Client: The target is a lipocalin/cytosolic fatty-acid binding domain-containing protein from the rumen fluke Calicophoron daubneyi.

Target sequence: MSKFAGTWKFVSNENLEELLTAIGMNEDFIAKSRDDKPTMIIAVSDNDIHMRTEGWTGNLDENLTFDVCSEHKLPSGETYQVTITKESDTRMKAVFTGTATPGHTIYEIRGNELHVSTTAGGVTGKSIFVKS

Starting nanobody: QVQLVESGGGLVQAGGSLRLSCTASGRTFSISSMAWFRQAPGKEREFLATVWWESGRTYYMDSVKGRFTISRDKGKNTVYLQMDSLKPEDTAVYYCTANLEEWFGKAYWGQGTQVTVSS

Here is the predicted structure of the unmutated complex.
């Protein structure tokens, strides 16, 4: 079973407001996100990964195949392209393009913590989760 | 659907000032924010500041806070970047963007305007 699989509870974030502003999120979303404590639910099978993020700002479902560029839709209707690569048993990188502010996300397991770092527009935002 | 035209770039001495303008045309009623980015040679594009179109609230990155001022004129569909106390490290191509009402909004980019700050 993948070390990423499971339910991950929010611990903390850094620079989230800066990141969301840099990627052009609307003002209401950013305001709501300040106090959001999302849960991440990750399922991995063969070469596929499903990541669901649940929060009071909304829910996001991503279904990806490792090393395959795929097109996805945001709740806004905007499409973007994502390629996720497994770099090790504890680290994976998702590169997203086709949006106004392309970037990447690093997912890293450190003990019982999941560290999620997104870089876009010269801004890096970080979130830490623990396995529940 | 939204076209952006930037102006106001040029050559300026360190310590000087420049005012950039960016005028939006087309279907501008859907714009939720306008922003400025820059890209120096060999570096990635860097977010600088945004103004939310309806509220007029602004946000600045620390690197430009206190030196740069973003503002808008809704009647002219124009966003401005007043750049004061310019430094050689501010040398870059400056880009205006417009983000739409949607969550991640569709963004439109101008072609960029060169700012060169000499010592």
């Amino acid at each position: 079973m993948s070390k990423f699989a499971g339910t991950w509870k929010f611990v903390s974030n850094e620079n989230l407001e800066e990141l969301l502003t840099a990627i052009g999120m609307n003002e209401d979303f950013i305001a709501k996100s300040r106090d959001d404590k999302p849960t991440m639910i990750i399922a991995v099978s063969d070469n596929d990964i499903h990541m669901r993020t649940e929060g009071w700002t909304g829910n996001l479902d991503e279904n990806l195949t490792f090393d395959v560029c795929s097109e996805h839709k945001l709740p806004s209707g905007e499409t973007y392209q994502v390629t996720i690569t497994k770099e090790s048993d504890t680290r994976m990188k998702a590169v997203f393009t086709g949006t106004a502010t392309p970037g990447h996300t690093i997912y890293e397991i450190r003990g019982n913590e999941l560290h999620v770092s997104t870089t876009a527009g010269g801004v890096t935002g970080k979130s830490i989760f623990v396995k529940s | 659907q939204v076209q952006l035209v930037e102006s106001g770039g040029g050559l300026v001495q360190a310590g000087g000032s420049l005012r950039l303008s960016c005028t939006a045309s087309g279907r501008t009623f859907s714009i939720s924010s306008m922003a400025w980015f820059r890209q120096a040679p060999g570096k990635e594009r860097e977010f600088l500041a945004t103004v939310w179109w309806e509220s007029g609230r602004t946000y600045y990155m620390d690197s430009v806070k206190g030196r740069f001022t973003i503002s808008r004129d809704k009647g002219k569909n124009t966003v401005y970047l007043q750049m004061d106390s310019l430094k050689p490290e501010d040398t870059a191509v400056y880009y205006c963007t417009a983000n739409l009402e949607e969550w991640f909004g569709k963004a439109y980019w101008g072609q960029g305007t060169q700012v060169t700050v000499s010592s």

What is the site like?

Consultant: It centers on two short helices and the turn between them, roughly target residues 17 to 34, with neighboring loops and strands. Exposed glutamates sit beside nonpolar side chains. The nanobody, numbered sequentially along its chain, meets it through CDR2, CDR3 and framework residues. All structures and binding effects here come from computation, not experiment.

Client: What does Asn99Leu do in the nanobody's CDR3?

Consultant: It is predicted to be harmful. Asn99 rests against the target's Gly24, and the mutant has no reliable pose. Glycine leaves its backbone exposed, which may suit an amide better than leucine.

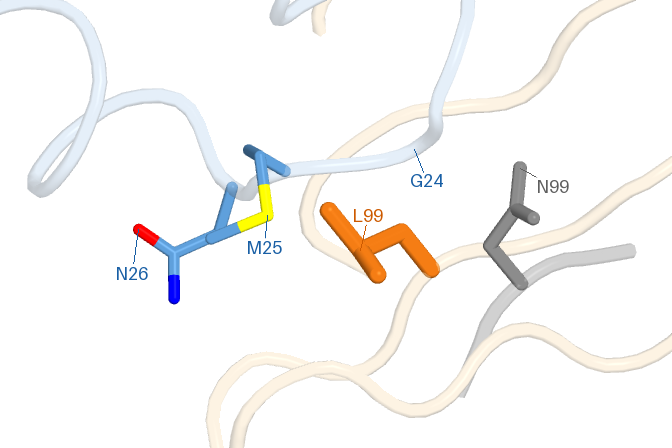
Asn99Leu near target Gly24, Met25 and Asn26, with the old side chain gray, the new one orange and target residues blue. Each close-up shows one of several predicted models, with close polar atoms joined by dashes; some don't hold up in repeat predictions, and the text doesn't count them.

Client: And Glu101Trp/Gly105His, in the same loop?

Consultant: Predicted affinity is lower. Glu101 only grazes the target's Asn26, and Gly105 its Ser76 and Glu78. The rings might crowd the loop, but the mutant's placement is too uncertain to tell.

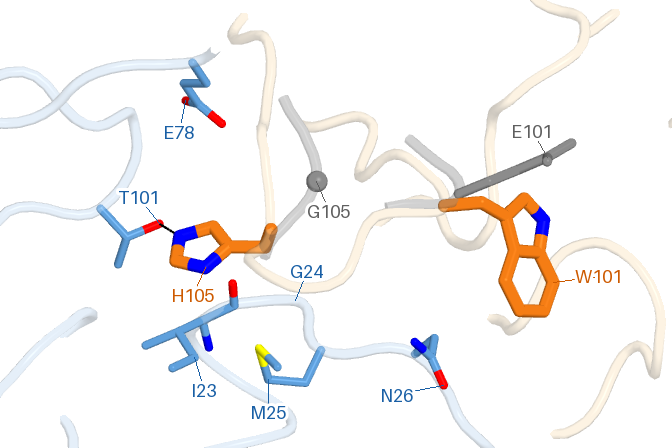
Glu101Trp/Gly105His with target Ile23 to Asn26, Glu78 and Thr101.

Client: What about Glu101Tyr/Glu102Tyr?

Consultant: That pair is predicted to be harmful. Both glutamates brush target Asn26, and Glu102 also Ser76. Such light contacts don't explain the loss, and the tyrosines cannot be placed with confidence.

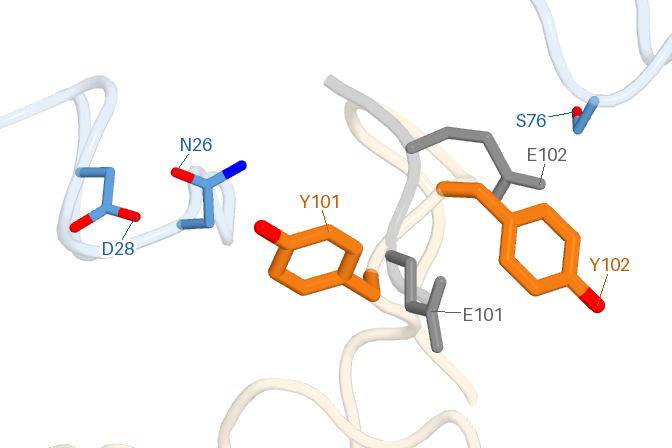
Glu101Tyr/Glu102Tyr with target Asn26, Asp28 and Ser76.

Client: How does Ser55Asp/Phe104Tyr fare?

Consultant: Its predicted affinity is much lower, with no dependable pose. In CDR2, Ser55 hydrogen-bonds to target Glu27, which aspartate would probably repel. Phe104 lies against the target's nonpolar Ile23, Met25 and Leu74, where an added hydroxyl could also be costly.

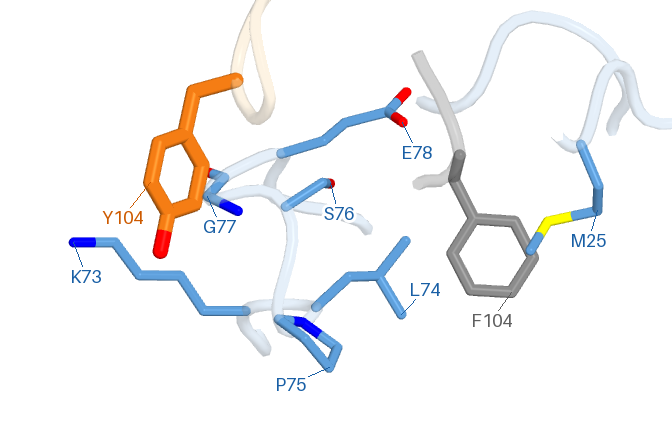
Phe104Tyr, overlaid on the parent's pose, with target Met25 and Lys73 to Glu78.

Client: And Trp52Lys/Phe104Trp?

Consultant: The combination is predicted to be very harmful. Trp52 in CDR2 covers target Thr21 and Glu27. Lysine gives up that flat surface, while tryptophan at 104 demands more room. Either could matter, since no convincing complex emerges.

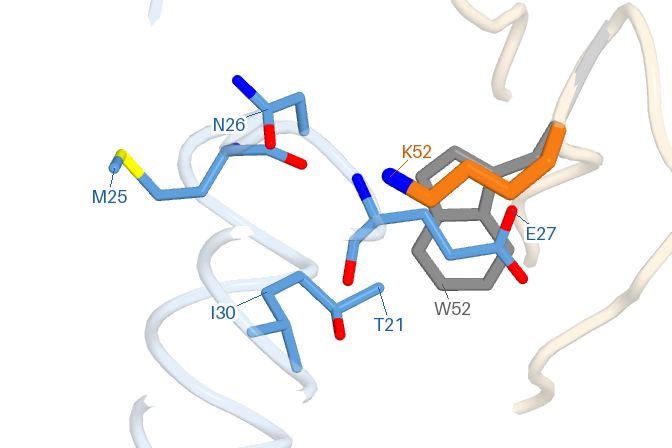
Trp52Lys, overlaid on the parent's pose, with target Thr21, Met25 to Glu27 and Ile30.

Client: What happens with Lys106Tyr/Ala107Thr in CDR3?

Consultant: Predicted affinity is higher, and this mutant becomes the parent. Lys106 hardly reaches target Glu78, whereas tyrosine lies against Leu74, Glu78 and Thr99 and hydrogen-bonds to Thr99. Ala107 skims target Ala100, while threonine hydrogen-bonds to Thr101. The nanobody's Trp109 also settles against that target threonine, although Trp103 leaves Met25 and Phe29. A ring and two hydroxyls seem suited to this mixed polar and nonpolar patch, but the two mutations' shares can't be separated.

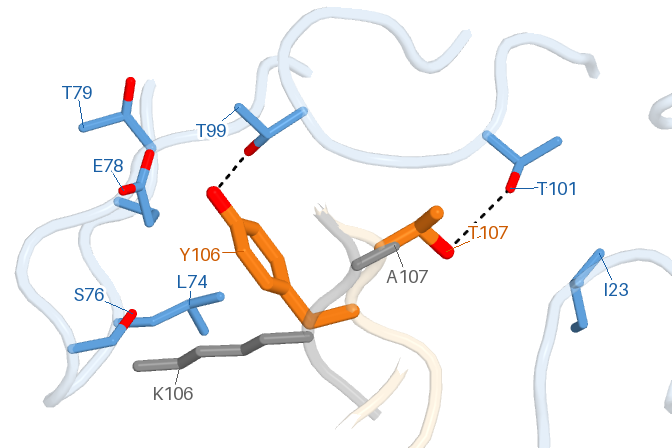
Lys106Tyr/Ala107Thr, with the old binder overlaid on the new pose, near target Leu74, Glu78, Thr99 and Thr101.

Client: On that parent, what about Gly105Ser/Tyr108Trp?

Consultant: It is predicted to be harmful. Gly105 now lightly touches target Ile23 and Met25, and Tyr108 leans on Glu78. Both replacements add bulk and might disturb CDR3, though the resulting pose is unresolved.

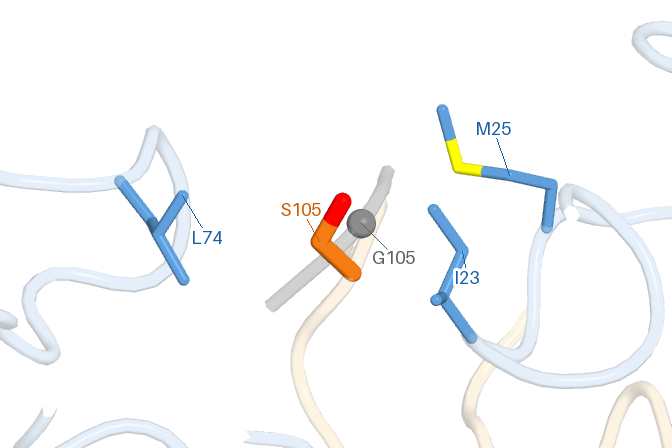
Gly105Ser with target Ile23, Met25 and Leu74.

Client: And Thr50Glu/Tyr59Thr in CDR2?

Consultant: Predicted affinity is far lower. Both original residues press on target Thr21, and Tyr59 on Glu18 too. The mutant has no trustworthy pose, but it plausibly loses coverage of the helix while bringing a negative charge toward an acidic surface.

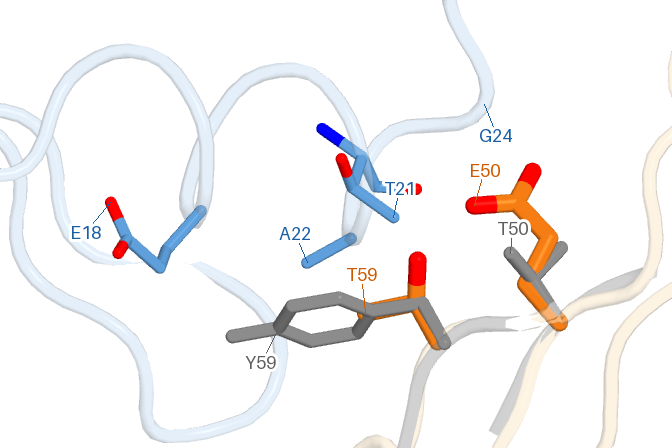
Thr50Glu/Tyr59Thr, overlaid on the parent's pose, with target Glu18, Thr21, Ala22 and Gly24.

Client: How about Ser32Phe/Trp103Val?

Consultant: This is predicted to be strongly harmful, and the binding mode becomes unclear. Ser32 in CDR1 just reaches target Asn26, while Trp103 now rests on Leu74 and Pro75. Valine may be too short for that loop, or phenylalanine too large at 32.

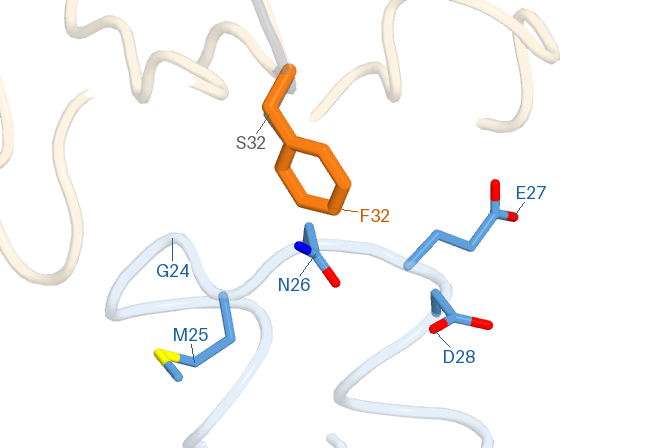
Ser32Phe, overlaid on the parent's pose, with target Gly24 to Asp28.

Client: What does Thr50Pro do alone?

Consultant: It leaves predicted affinity much lower. Thr50 sits against target Thr21, and no firm placement is found with proline. Proline lacks a backbone NH and could distort the strand leading into CDR2.

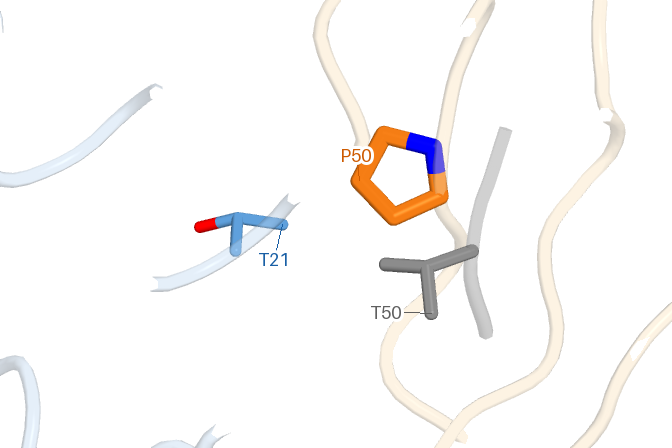
Thr50Pro with target Thr21.

Client: And Ser55Thr/Tyr59Phe?

Consultant: Together they are predicted to be very harmful. Threonine adds a branch where Ser55 bonds to target Glu27, and phenylalanine removes a hydroxyl from the ring beside Glu18 and Thr21. Polar contacts may suffer, but without a credible pose the size of the loss is unexplained.

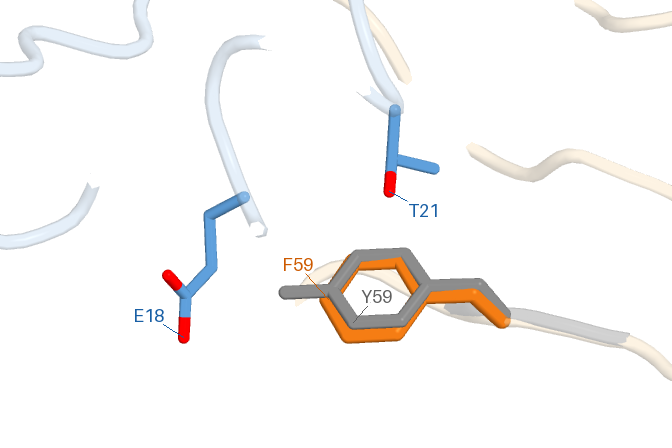
Tyr59Phe, overlaid on the parent's pose, with target Glu18 and Thr21.

Client: What of Ser55Ala/Glu101Gln?

Consultant: Predicted affinity is again far lower, with the pose uncertain. Alanine cannot make serine's hydrogen bond to target Glu27, whereas Glu101 only brushes Asn26. That makes position 55 the likelier cause, though it isn't changed alone.

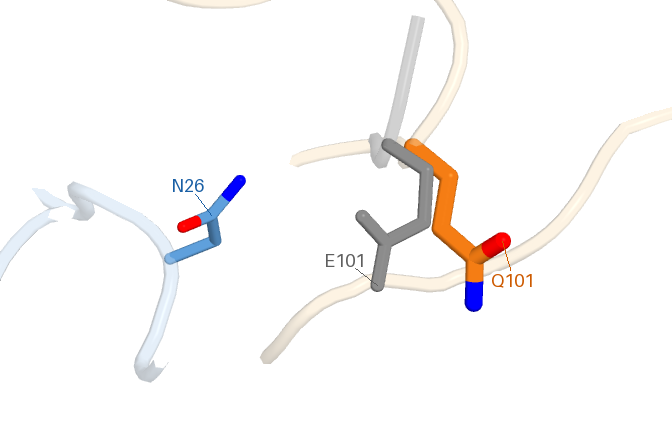
Glu101Gln, overlaid on the parent's pose, with target Asn26.

Client: What does Phe104Pro do?

Consultant: It is predicted to be helpful, so it is carried forward. In the current parent, Phe104 lies against target Asn26 rather than its original nonpolar patch. Proline only skims Met25 and Asn26, but the nanobody's Trp52 gains a hydrogen bond to the Met25 backbone. The benefit may be indirect, with a smaller, stiffer residue letting the loops seat better.

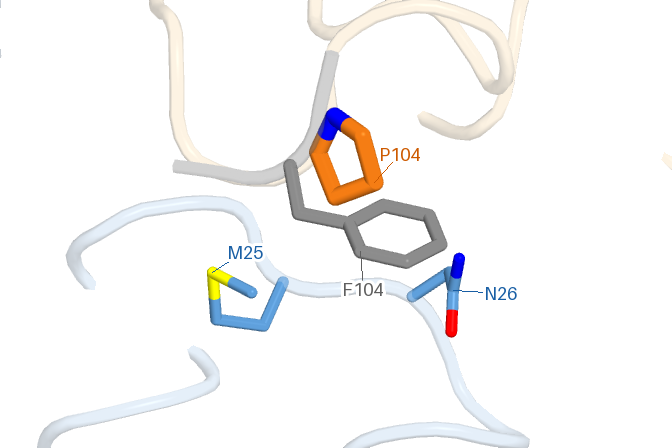
Phe104Pro with target Met25 and Asn26.

Client: And Trp52Phe/Tyr59Arg?

Consultant: Predicted affinity is higher, making this the new parent. Trp52 contacts target Thr21, Asn26 and Glu27 and bonds to Met25. Phenylalanine gives up that bond and lies against Glu27 and Ile30. At 59, arginine trades tyrosine's packing and hydrogen bond with Glu18 for a salt bridge to Glu17, keeping the Thr21 contact but approaching the like-charged Arg34. Framework Phe47 also gains target Val123. The charge pairing and nonpolar contacts may outweigh the losses, though neither mutation can take sole credit.

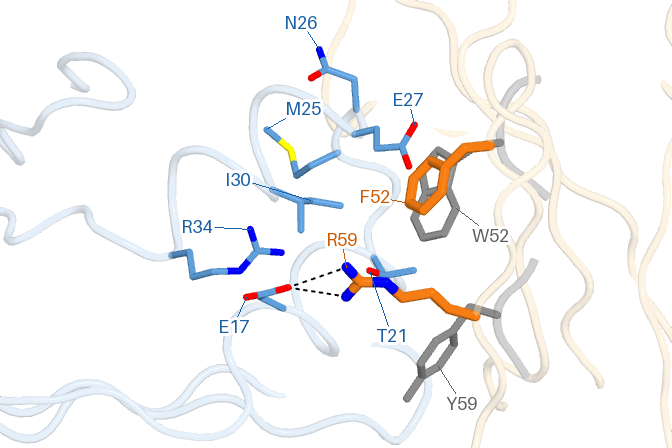
Trp52Phe/Tyr59Arg with target Glu17, Thr21, Met25, Glu27, Ile30 and Arg34.

Client: How does Asn99Leu/Thr107Ile fare?

Consultant: It is predicted to be very harmful. Leucine meets target Asn26 instead of Gly24. Isoleucine takes up Gly24, where Thr107 in this parent only grazes Ile23, Thr99 and Thr101. Trp109 gains target Ala100, but Phe47 loses packing with Gly121, Trp103 with Pro75 and Tyr106 with Leu74. The two nonpolar replacements appear to shift the wider interface.

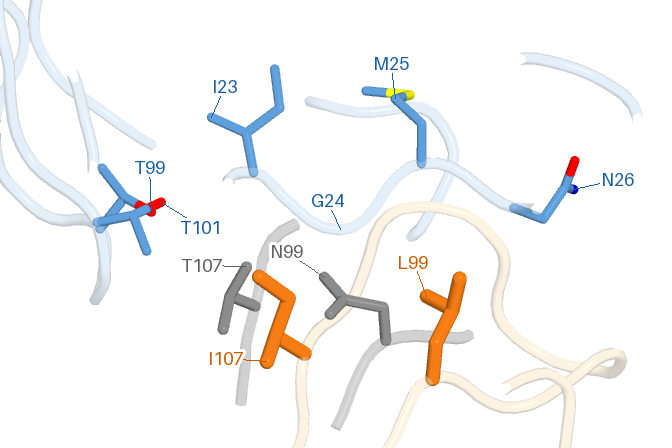
Asn99Leu/Thr107Ile with target Ile23 to Asn26, Thr99 and Thr101.

Client: And Arg59Lys/Gly105Glu?

Consultant: Here predicted affinity is much lower. Lysine keeps the salt bridge to target Glu17 and the Thr21 contact, without the close approach to Arg34. Gly105 skirts target Ile23, Gly24, Met25 and Ala100, while glutamate merely brushes Leu74. Suspicion falls on losing glycine's compactness or flexibility, but the contacts alone don't explain so large a drop.

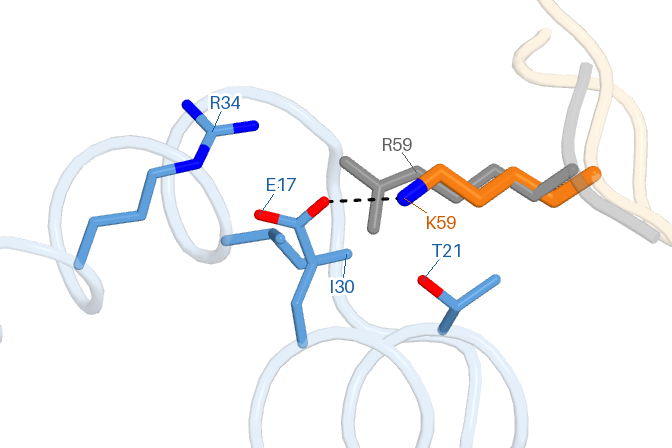
Arg59Lys with target Glu17, Thr21, Ile30 and Arg34.

Client: What about Ser55Asp/Gly105Ser?

Consultant: The pair is predicted to be severely harmful, and no reliable complex results. Aspartate replaces the hydrogen-bond donor to target Glu27 with a like charge, and serine adds a side chain near the Ile23 to Met25 turn. Both are plausible causes.

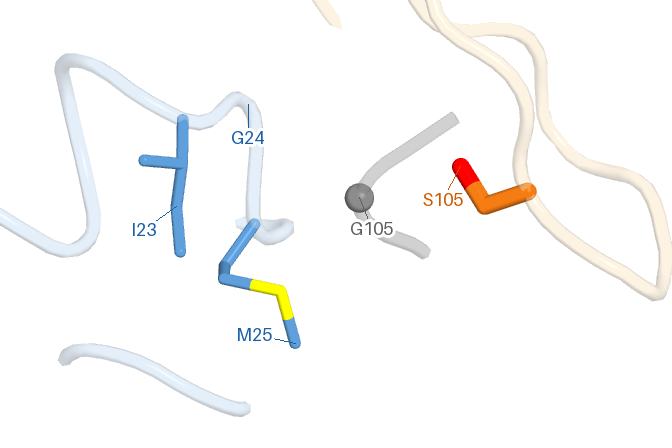
Gly105Ser, overlaid on the parent's pose, with target Ile23, Gly24 and Met25.

Client: And Asn99Arg/Trp103Gly?

Consultant: Predicted affinity is far lower. Arginine keeps asparagine's contact with target Gly24 and adds hydrogen bonds to the Ile23 and Gly24 backbone. Glycine, however, retains none of Trp103's packing on Pro75 and Ser76. The missing ring may cost more than the new bonds return.

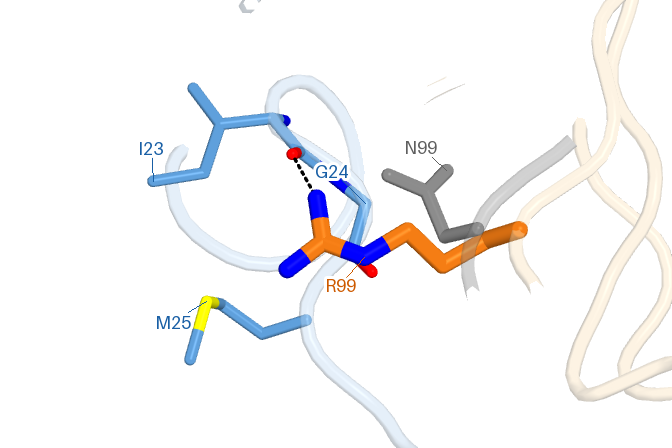
Asn99Arg with target Ile23, Gly24 and Met25.

Client: Which design comes out best overall?

Consultant: The one carrying Trp52Phe/Tyr59Arg/Phe104Pro/Lys106Tyr/Ala107Thr. Its predicted affinity is much higher than the starting nanobody's, with moderate confidence in the modelled interface.

Final sequence: QVQLVESGGGLVQAGGSLRLSCTASGRTFSISSMAWFRQAPGKEREFLATVFWESGRTRYMDSVKGRFTISRDKGKNTVYLQMDSLKPEDTAVYYCTANLEEWPGYTYWGQGTQVTVSS

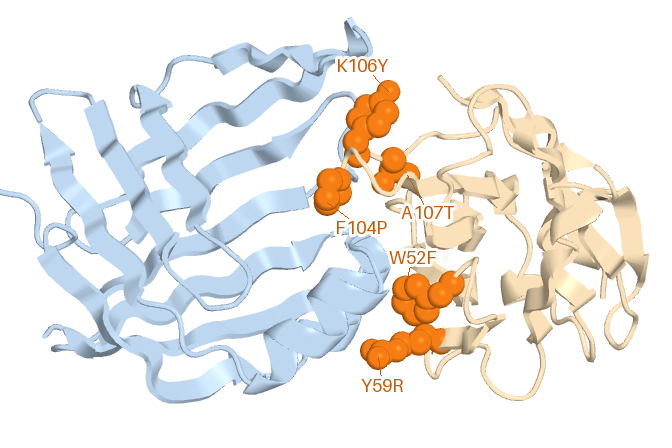
The final complex, with the target pale blue, the binder pale orange and side chains that differ from the start as orange spheres.

Client: So what does this target want from a binder?

Consultant: Along the helices, the predictions favor positive or hydrogen-bonding side chains facing the target's glutamates: Arg59 at Glu17, and Ser55 and Arg57 at Glu27. Between them, compact Thr50 meets Thr21, and aromatic Phe52 covers Glu27 and Ile30.

The framework contributes too. Phe47 lies on target Thr21, Ala22, Gly121 and Val123, with a backbone hydrogen bond to Gly121. Met61 also meets Val123, while Phe37 and Trp109 flank target Thr101.

In CDR3, the predictions favor polar Asn99 at target Gly24, a large ring at 103 against Pro75 and Ser76, and proline at 104 beside Met25. Tyr106 spans target Leu74, Glu78 and Thr99, its hydrogen bond going to Glu78 in the final model, and is accompanied by small, polar Thr107.

They disfavor proline at 50 and leucine at 99, each harmful on its own in the predictions. On weaker evidence from paired mutations, they also argue against acidic residues at 50 or 55, any replacement of Ser55 or Gly105, shrinking Trp103, and aromatic rings at the peripheral positions 101 and 102.